The starting design is an 88-residue helical minibinder set against translation initiation factor SUI1 from Colwelliaceae.

Target: MKQDNNAQTITASDGFAKVRRETKGRKGKGVITISGLGLDVKALKELATKLKKTCGTGGSVVGEVIEVQGDKREQIKQVLESNGFKVKFVGG

Starting design: SEGEDVLDDALSFAGELYREVARRPEDADRLLRMARAFKERAERRFRRLLREGKIDAEEARRDAARMAESMDSLIRVLREVRRALERQ

Co-folded model of the target and the binder:
């Protein structure tokens, strides 16, 4: 019998992890948001931890979005790609 | 805001400890104690700011939740590193 954990169902996306640079509201320190991952909350938190460890920065999971402090778009892209995601930089 | 300052301090602190444990995994137990103490102090800072009227309840809840999530992730990693060293 196969267990289907629907509470953790991956949200559909256009096939791209979307990486956005945000600068407002954080004294201009910069935060990268990552959306469109289609992961359940447990997998989101695991991926977020990998990102924080690799980038050496803080961050959090908010809803279905990962926030990573700083401006390390290329490191984030590399981690996401090594975890099987196609990556699109969006916004400014 | 002073609430955003508490959050930003915690995120910066977490980043420092991620970098430190990567360089020196044998420090994991000490870093874990530091992380727990920092989280407790940050929680007290939020409560003080709320009591003094410097942030409102929604801001306090939002920023404290983000702080707690970030610190809990760090603490979990530090515990995992410590546990791995104990098995060596």
């Amino acid at each position: 019998m196969k267990q289907d954990n629907n509470a953790q169902t991956i949200t559909a996306s256009d096939g791209f992890a979307k990486v956005r640079r945000e600068t407002k509201g954080r004294k201009g320190k910069g935060v990268i948001t990552i959306s469109g991952l289609g992961l359940d909350v447990k997998a989101l938190k695991e991926l977020a931890t990998k990102l924080k460890k690799t980038c050496g920065t803080g961050g959090s999971v908010v809803g279905e979005v990962i926030e990573v402090q700083g401006d390390k778009r290329e490191q984030i892209k590399q981690v996401l790609e090594s975890n099987g995601f196609k990556v699109k930089f969006v916004g400014g | 805001s002073e609430g955003e300052d508490v959050l930003d301090d915690a995120l910066s602190f977490a980043g420092e400890l991620y970098r430190e444990v990567a360089r020196r995994p044998e420090d994991a137990d000490r870093l874990l104690r530091m992380a727990r103490a920092f989280k407790e102090r940050a929680e007290r800072r939020f409560r003080r700011l709320l009591r003094e009227g410097k942030i409102d309840a929604e801001e306090a809840r939002r920023d404290a939740a983000r702080m707690a999530e970030s610190m809990d992730s760090l603490i979990r990693v530090l515990r995992e590193v410590r546990r791995a060293l104990e098995r060596q």

The structures and binding outcomes described here all come from prediction, and none has been measured.

The binder sits on its first and third helices. On helix 1, D5 and D8 form salt bridges with K27 and R26 in a basic target loop, L11 and R19 lie against the target's G56 to G59, and Y18 rests on the target helix at K52 and K53. On helix 3, E69 meets the target's S60, R76 hydrogen bonds to its T49, and V77 leans on its K53. Each trial alters the incumbent, the best design so far.

Trial 1 makes the substitutions Y18R and R76V, replacing the ring on the target's K52 and K53 and the hydrogen bond to its T49. The variant ranks lower and has no reliable pose. Arginine may be repelled by the lysines, and valine cannot form the bond.

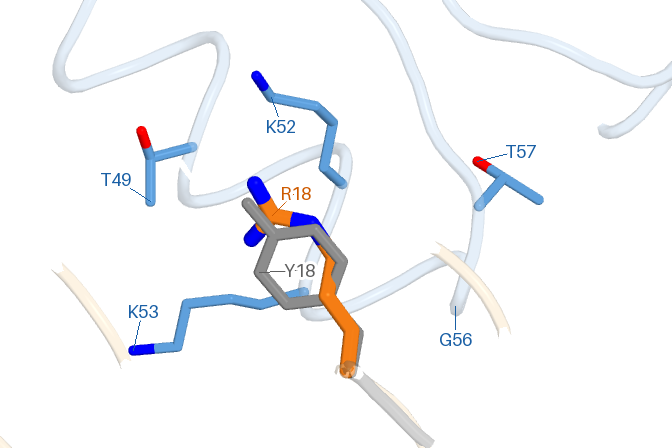
Y18R overlaid on the earlier pose near target K52 and K53, with the old side chain gray, the new one orange and target residues blue. Here and below, any dashes link polar atoms that lie close in one sampled model; some don't hold up in repeat predictions, and the text doesn't count them.

Trial 2 combines R66F and S73E. Binder R66 grazes the target's S60, V62 and E67, while S73 grazes its T49 and K52. The pair is predicted to impair binding. No dependable placement emerges, and such faint original contacts explain little.

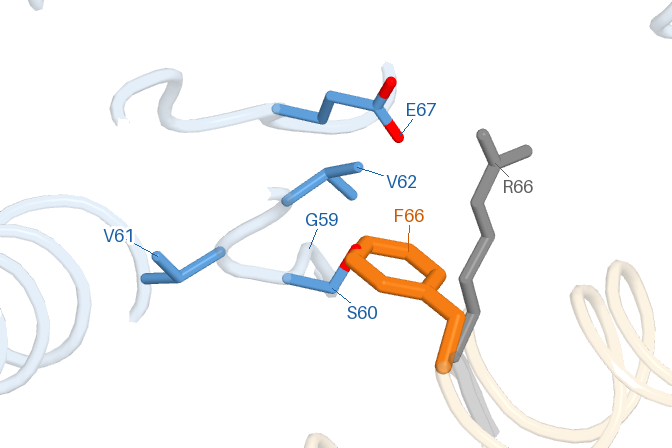
R66F overlaid on the earlier pose beside target S60, V62 and E67.

In trial 3, E69D shortens the binder acid resting on the target's S60. This is predicted to improve binding, and D69 is carried forward. It still lies on S60, and adds a salt bridge to target K45 and a hydrogen bond to the backbone of V61. Since the charge is unchanged, the shorter side chain probably positions the carboxylate better. Binder D8 and S12 also gain hydrogen bonds to target Q69.

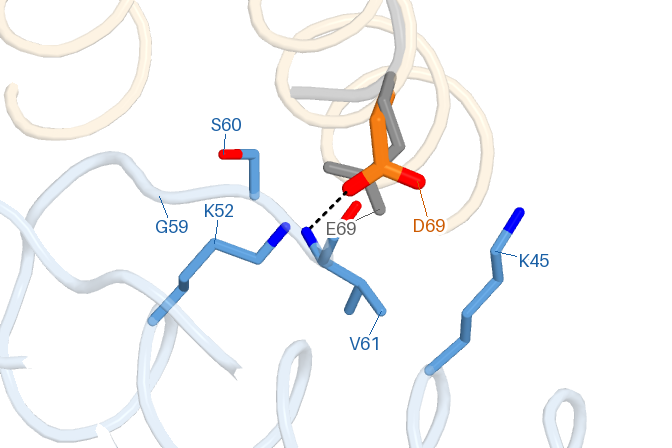
E69D with target K45, S60 and V61.

Trial 4 pairs D8L with S73D. In the incumbent, D8 bridges to the target's R26 and hydrogen bonds to its Q69, and S73 hydrogen bonds to its K52. The variant is predicted to bind far better, and both substitutions stay. L8 lies against target R26 and K29, whose long aliphatic stems can suit a leucine, while D73 forms a salt bridge with K52 and a hydrogen bond with T49. Elsewhere, binder E4 and R66 gain hydrogen bonds to target R26 and S60 respectively, and S12 lets go of Q69. Either substitution could account for the gain.

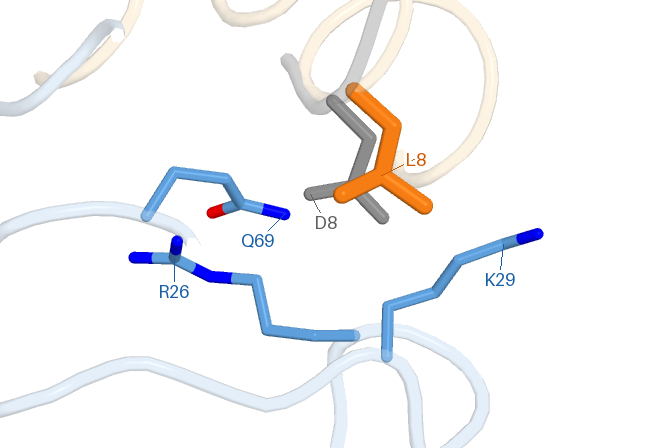
D8L with target R26, K29 and Q69.

Trial 5 brings L8E, L11S and R76Y. Binder L8 covers target R26 and K29, L11 covers G58, G59 and Q69 and shares a backbone hydrogen bond with G58, and R76 bonds to T49. The design ranks far lower, with its position uncertain. Losing both leucines plausibly strips helix 1 of nonpolar contact, though the tyrosine may contribute.

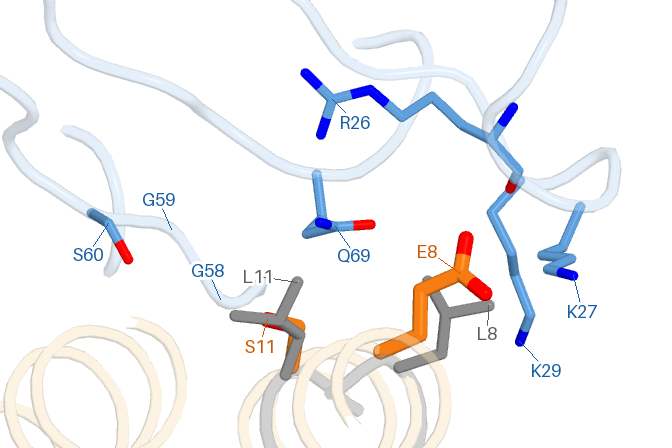
L11S and L8E with target R26, K29, G58 and G59.

G15A and R76K make up trial 6. Binder G15 only brushes the target's G56, T57 and G58, and R76 bonds to its T49. Together they are predicted to impair binding severely, leaving no credible pose. A methyl group may crowd the loop, or lysine may fail to reproduce arginine's bonding geometry.

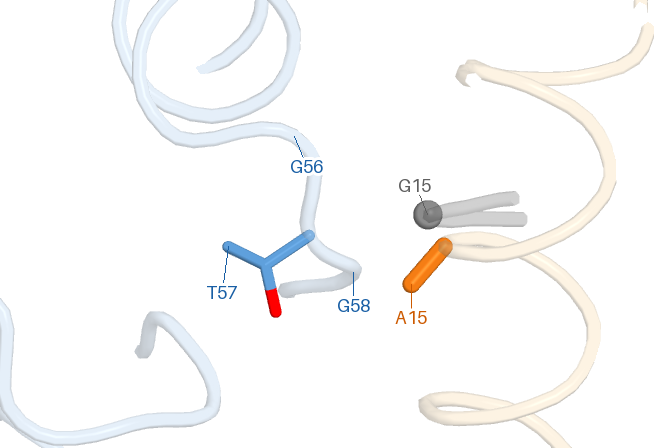
G15A next to target G56, T57 and G58.

Trial 7 tries G15A with E4R and R76E. Besides the glycine by the loop, this replaces E4, which rests on target R26 and bonds to its backbone, and the arginine at target T49. Predicted binding is far worse, and the placement is unresolved. Arginine facing a basic loop is a plausible liability, but the other substitutions confound that reading.

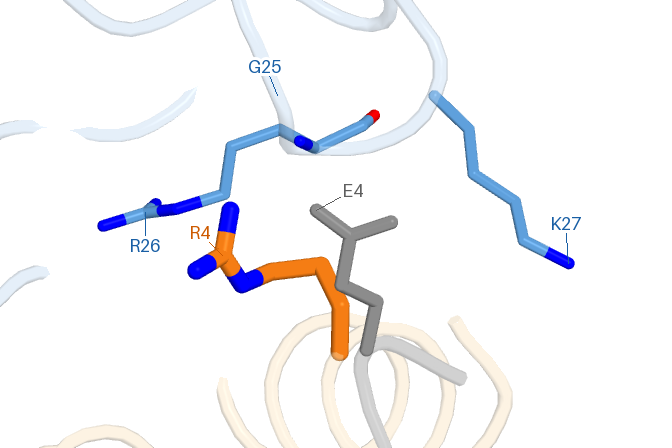
E4R overlaid on the earlier pose near target G25, R26 and K27.

In trial 8, E4Q, L8D and D73S alter two binder residues on the target's R26 and the acid that engages its T49 and K52. This variant ranks far lower and finds no trustworthy pose. It undoes trial 4, which probably explains much of the drop, so it says little about Q4.

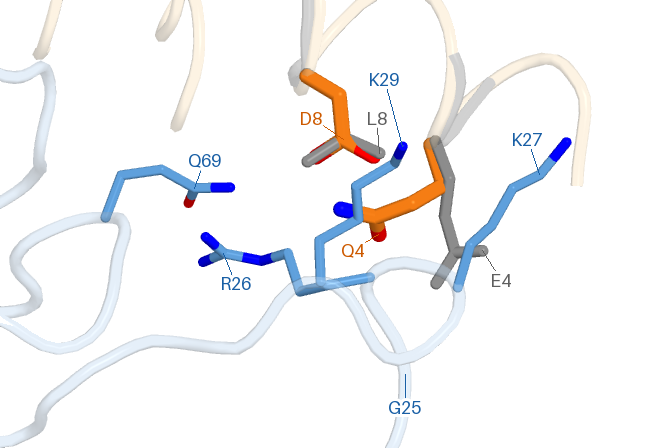
L8D and E4Q overlaid on the earlier pose near target R26, K27 and K29.

Trial 9 introduces S70F and R76M, where the old side chains hydrogen bond to the target's G59 backbone and T49, respectively. The result is predicted to bind far worse, without a settled pose. Neither replacement can supply those bonds, and phenylalanine may be too bulky so close to the strand.

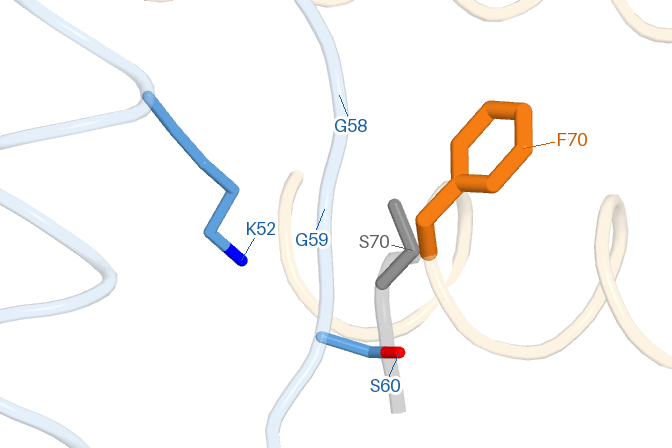
S70F with target K52, G58, G59 and S60.

Trial 10 applies D73E and R76H to the binder residues that share target T49, with D73 also bridging to K52. It ranks far lower. E73 keeps T49 but loses the salt bridge, H76 makes no lasting contact, and binder E4 and L8 slip off target R26. The longer acid seems to fit poorly, although histidine's shorter reach could matter as much.

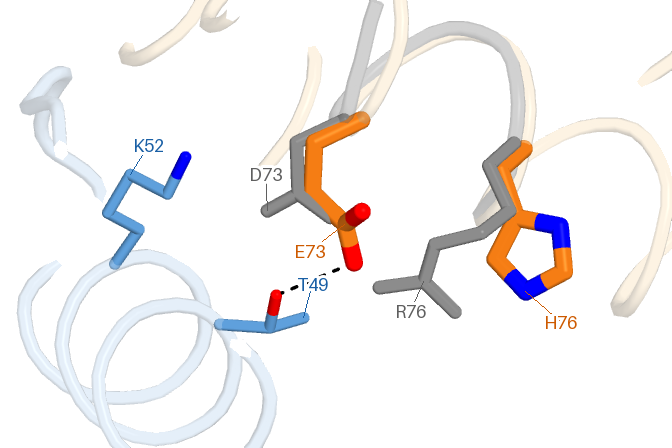
D73E and R76H with target T49 and K52.

Trial 11 takes E4D and L11S, changing the acid on target R26 and the leucine over G58, G59 and Q69. These substitutions are predicted to impair binding sharply, and no firm placement remains. As in trial 5, serine may leave the glycine surface uncovered, though it is never tested alone.

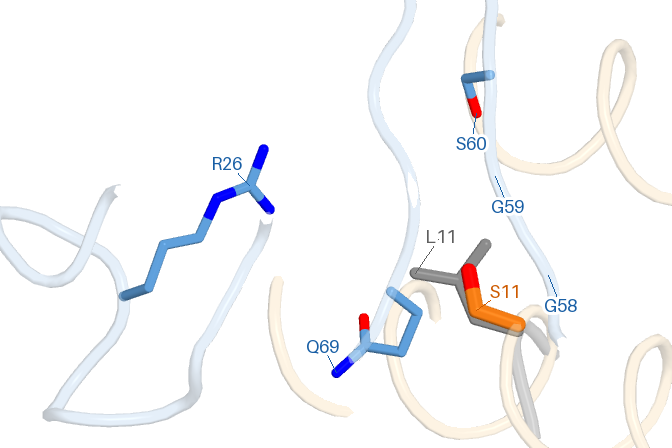
L11S with target G58, G59, S60 and Q69.

Trial 12 combines E4A, Y18L and S70T, whose original residues touch the target's R26, its K52 and K53, and its G59 backbone, respectively. The variant ranks far lower, with an indeterminate pose. Alanine gives up a hydrogen bond, leucine lacks a flat ring for the lysines, and threonine adds a branch, so several causes are possible.

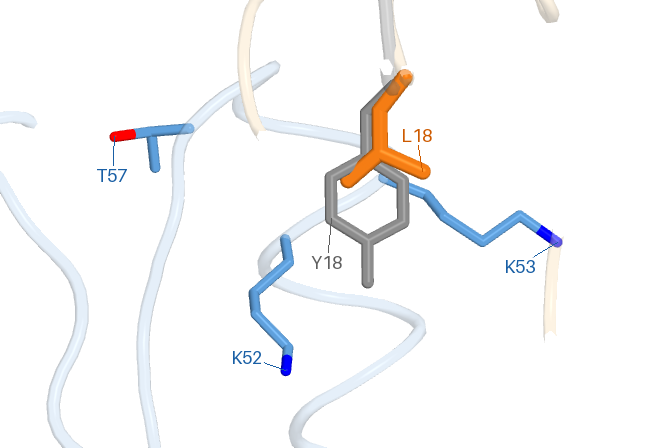
Y18L overlaid on the earlier pose beside target K52, K53 and T57.

Trial 13 is R66G alone. The binder arginine now lies on target S60 and V62, has a backbone hydrogen bond to S60 and bridges to E67, but sits near the like-charged R26. The substitution is predicted to impair binding. G66 scarcely reaches S60, and binder E4 loses its bond to R26, though S12 regains target Q69. The arginine's contacts apparently outweigh any repulsion, and glycine may also loosen the helix.

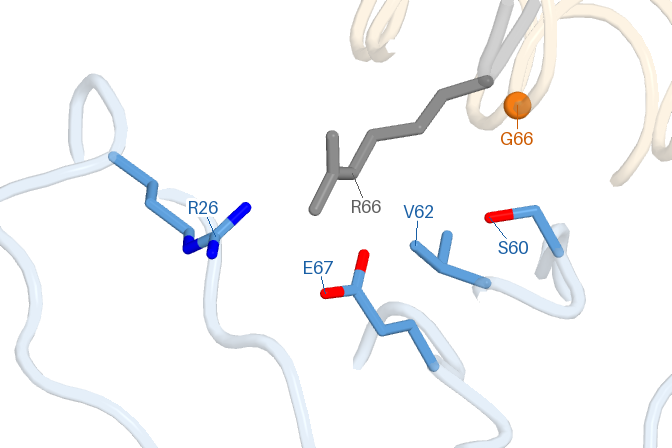
R66G with target R26, S60, V62 and E67.

Trial 14 makes L11Q, R66Y and D73N, replacing the leucine on the target's glycines and the partners of its E67 and K52. The design is predicted to bind far worse and cannot be placed with confidence. Removing the charges behind both salt bridges is a likely cause, as is making position 11 polar.

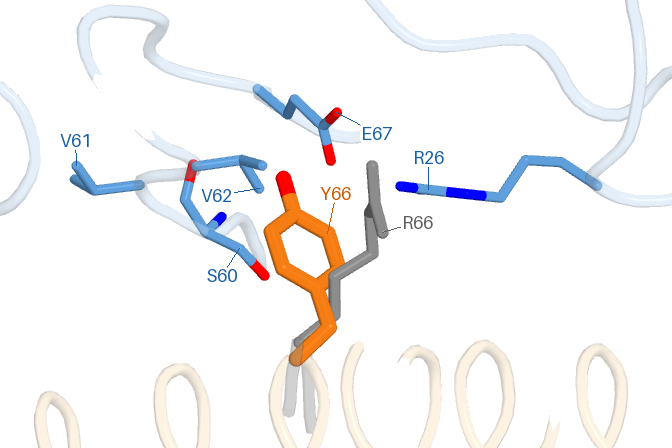
R66Y overlaid on the earlier pose near target S60, V62 and E67.

Trial 15 brings L11W, S12D and A57E. Binder L11 lies on target G58, G59 and Q69, while S12 and A57 have no steady contact. The variant ranks higher and becomes the incumbent. W11 loses the backbone bond to G58 but spreads onto target V31, S60 and E67 and hydrogen bonds to S60. Glycines leave an open surface that probably suits a broad ring. D12 bridges to target K29 and bonds to Q69, while E57 stays clear of the target. Binder D69 also settles onto target V61, and E4 loses its backbone bond to R26. The contacts point to W11 and D12, but neither is isolated.

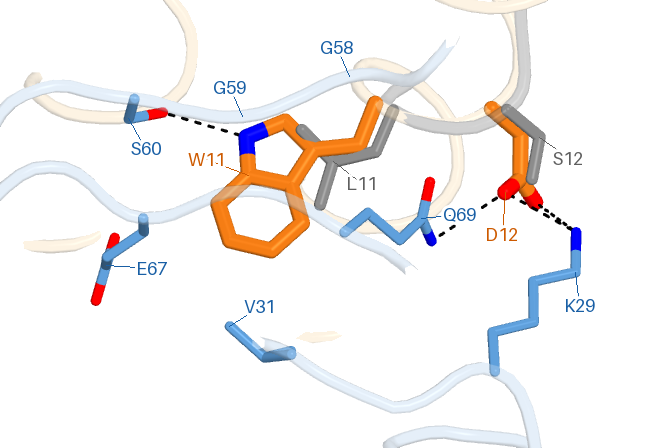
L11W and S12D with target K29, V31, G58, G59, S60, E67 and Q69.

In trial 16, D9S changes a binder residue with no persistent target contact. It ranks about the same, so the incumbent stands. Serine makes no steady contact either, suggesting that this position matters little to the interface.

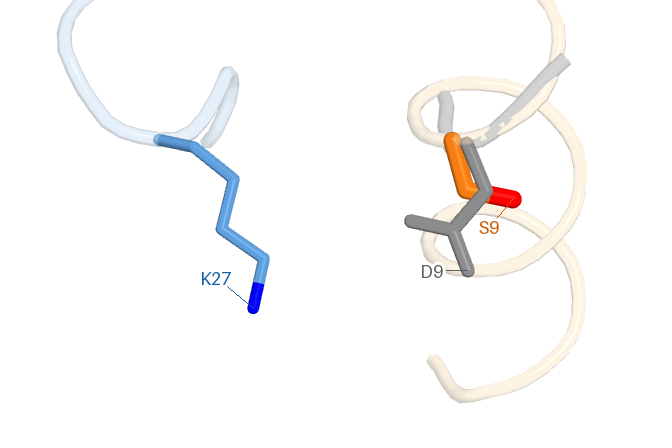
D9S with target K27.

The best design comes from trial 15 and carries D8L, L11W, S12D, A57E, E69D and S73D. It is predicted to bind far better than the start, with a confidently modelled interface.

Final design: SEGEDVLLDAWDFAGELYREVARRPEDADRLLRMARAFKERAERRFRRLLREGKIDEEEARRDAARMADSMDDLIRVLREVRRALERQ

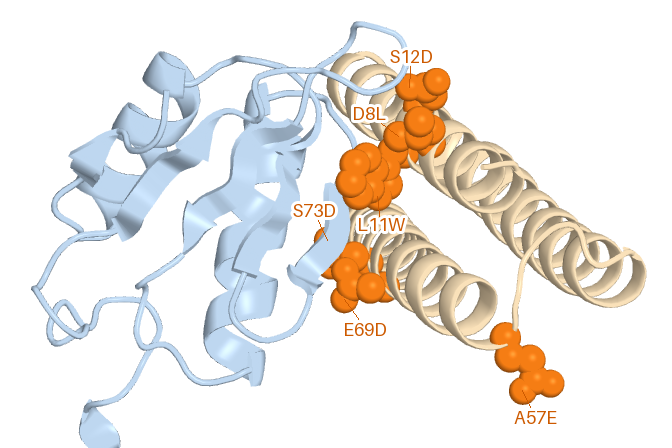
The final complex, with the target pale blue, the binder pale orange and side chains that differ from the start as orange spheres.

Against this target, the predictions favor acids facing the basic rim and nonpolar bulk over the glycines. On binder helix 1, that means E4, D5 and D12 for target R26, K27 and K29, leucine at 8 against the loop's aliphatic stems, and tryptophan at 11 over G58 and G59. Binder Y18 and V77 cover the target helix's lysines, and R19 bonds to target G56. On helix 3, they favor short acids at 69 and 73 for target K45 and K52, arginine at 66 for E67, serine at 70 for the G59 backbone, and arginine at 76 for T49.

The predictions disfavor glycine at binder position 66 and, less directly, serine or glutamine at 11, a larger residue at 15 or 70, and a longer or neutral residue at 73. Every variant replacing R76 ranks lower, but each carries other substitutions. The evidence is cleanest for D69 and R66, whose effects were tested singly.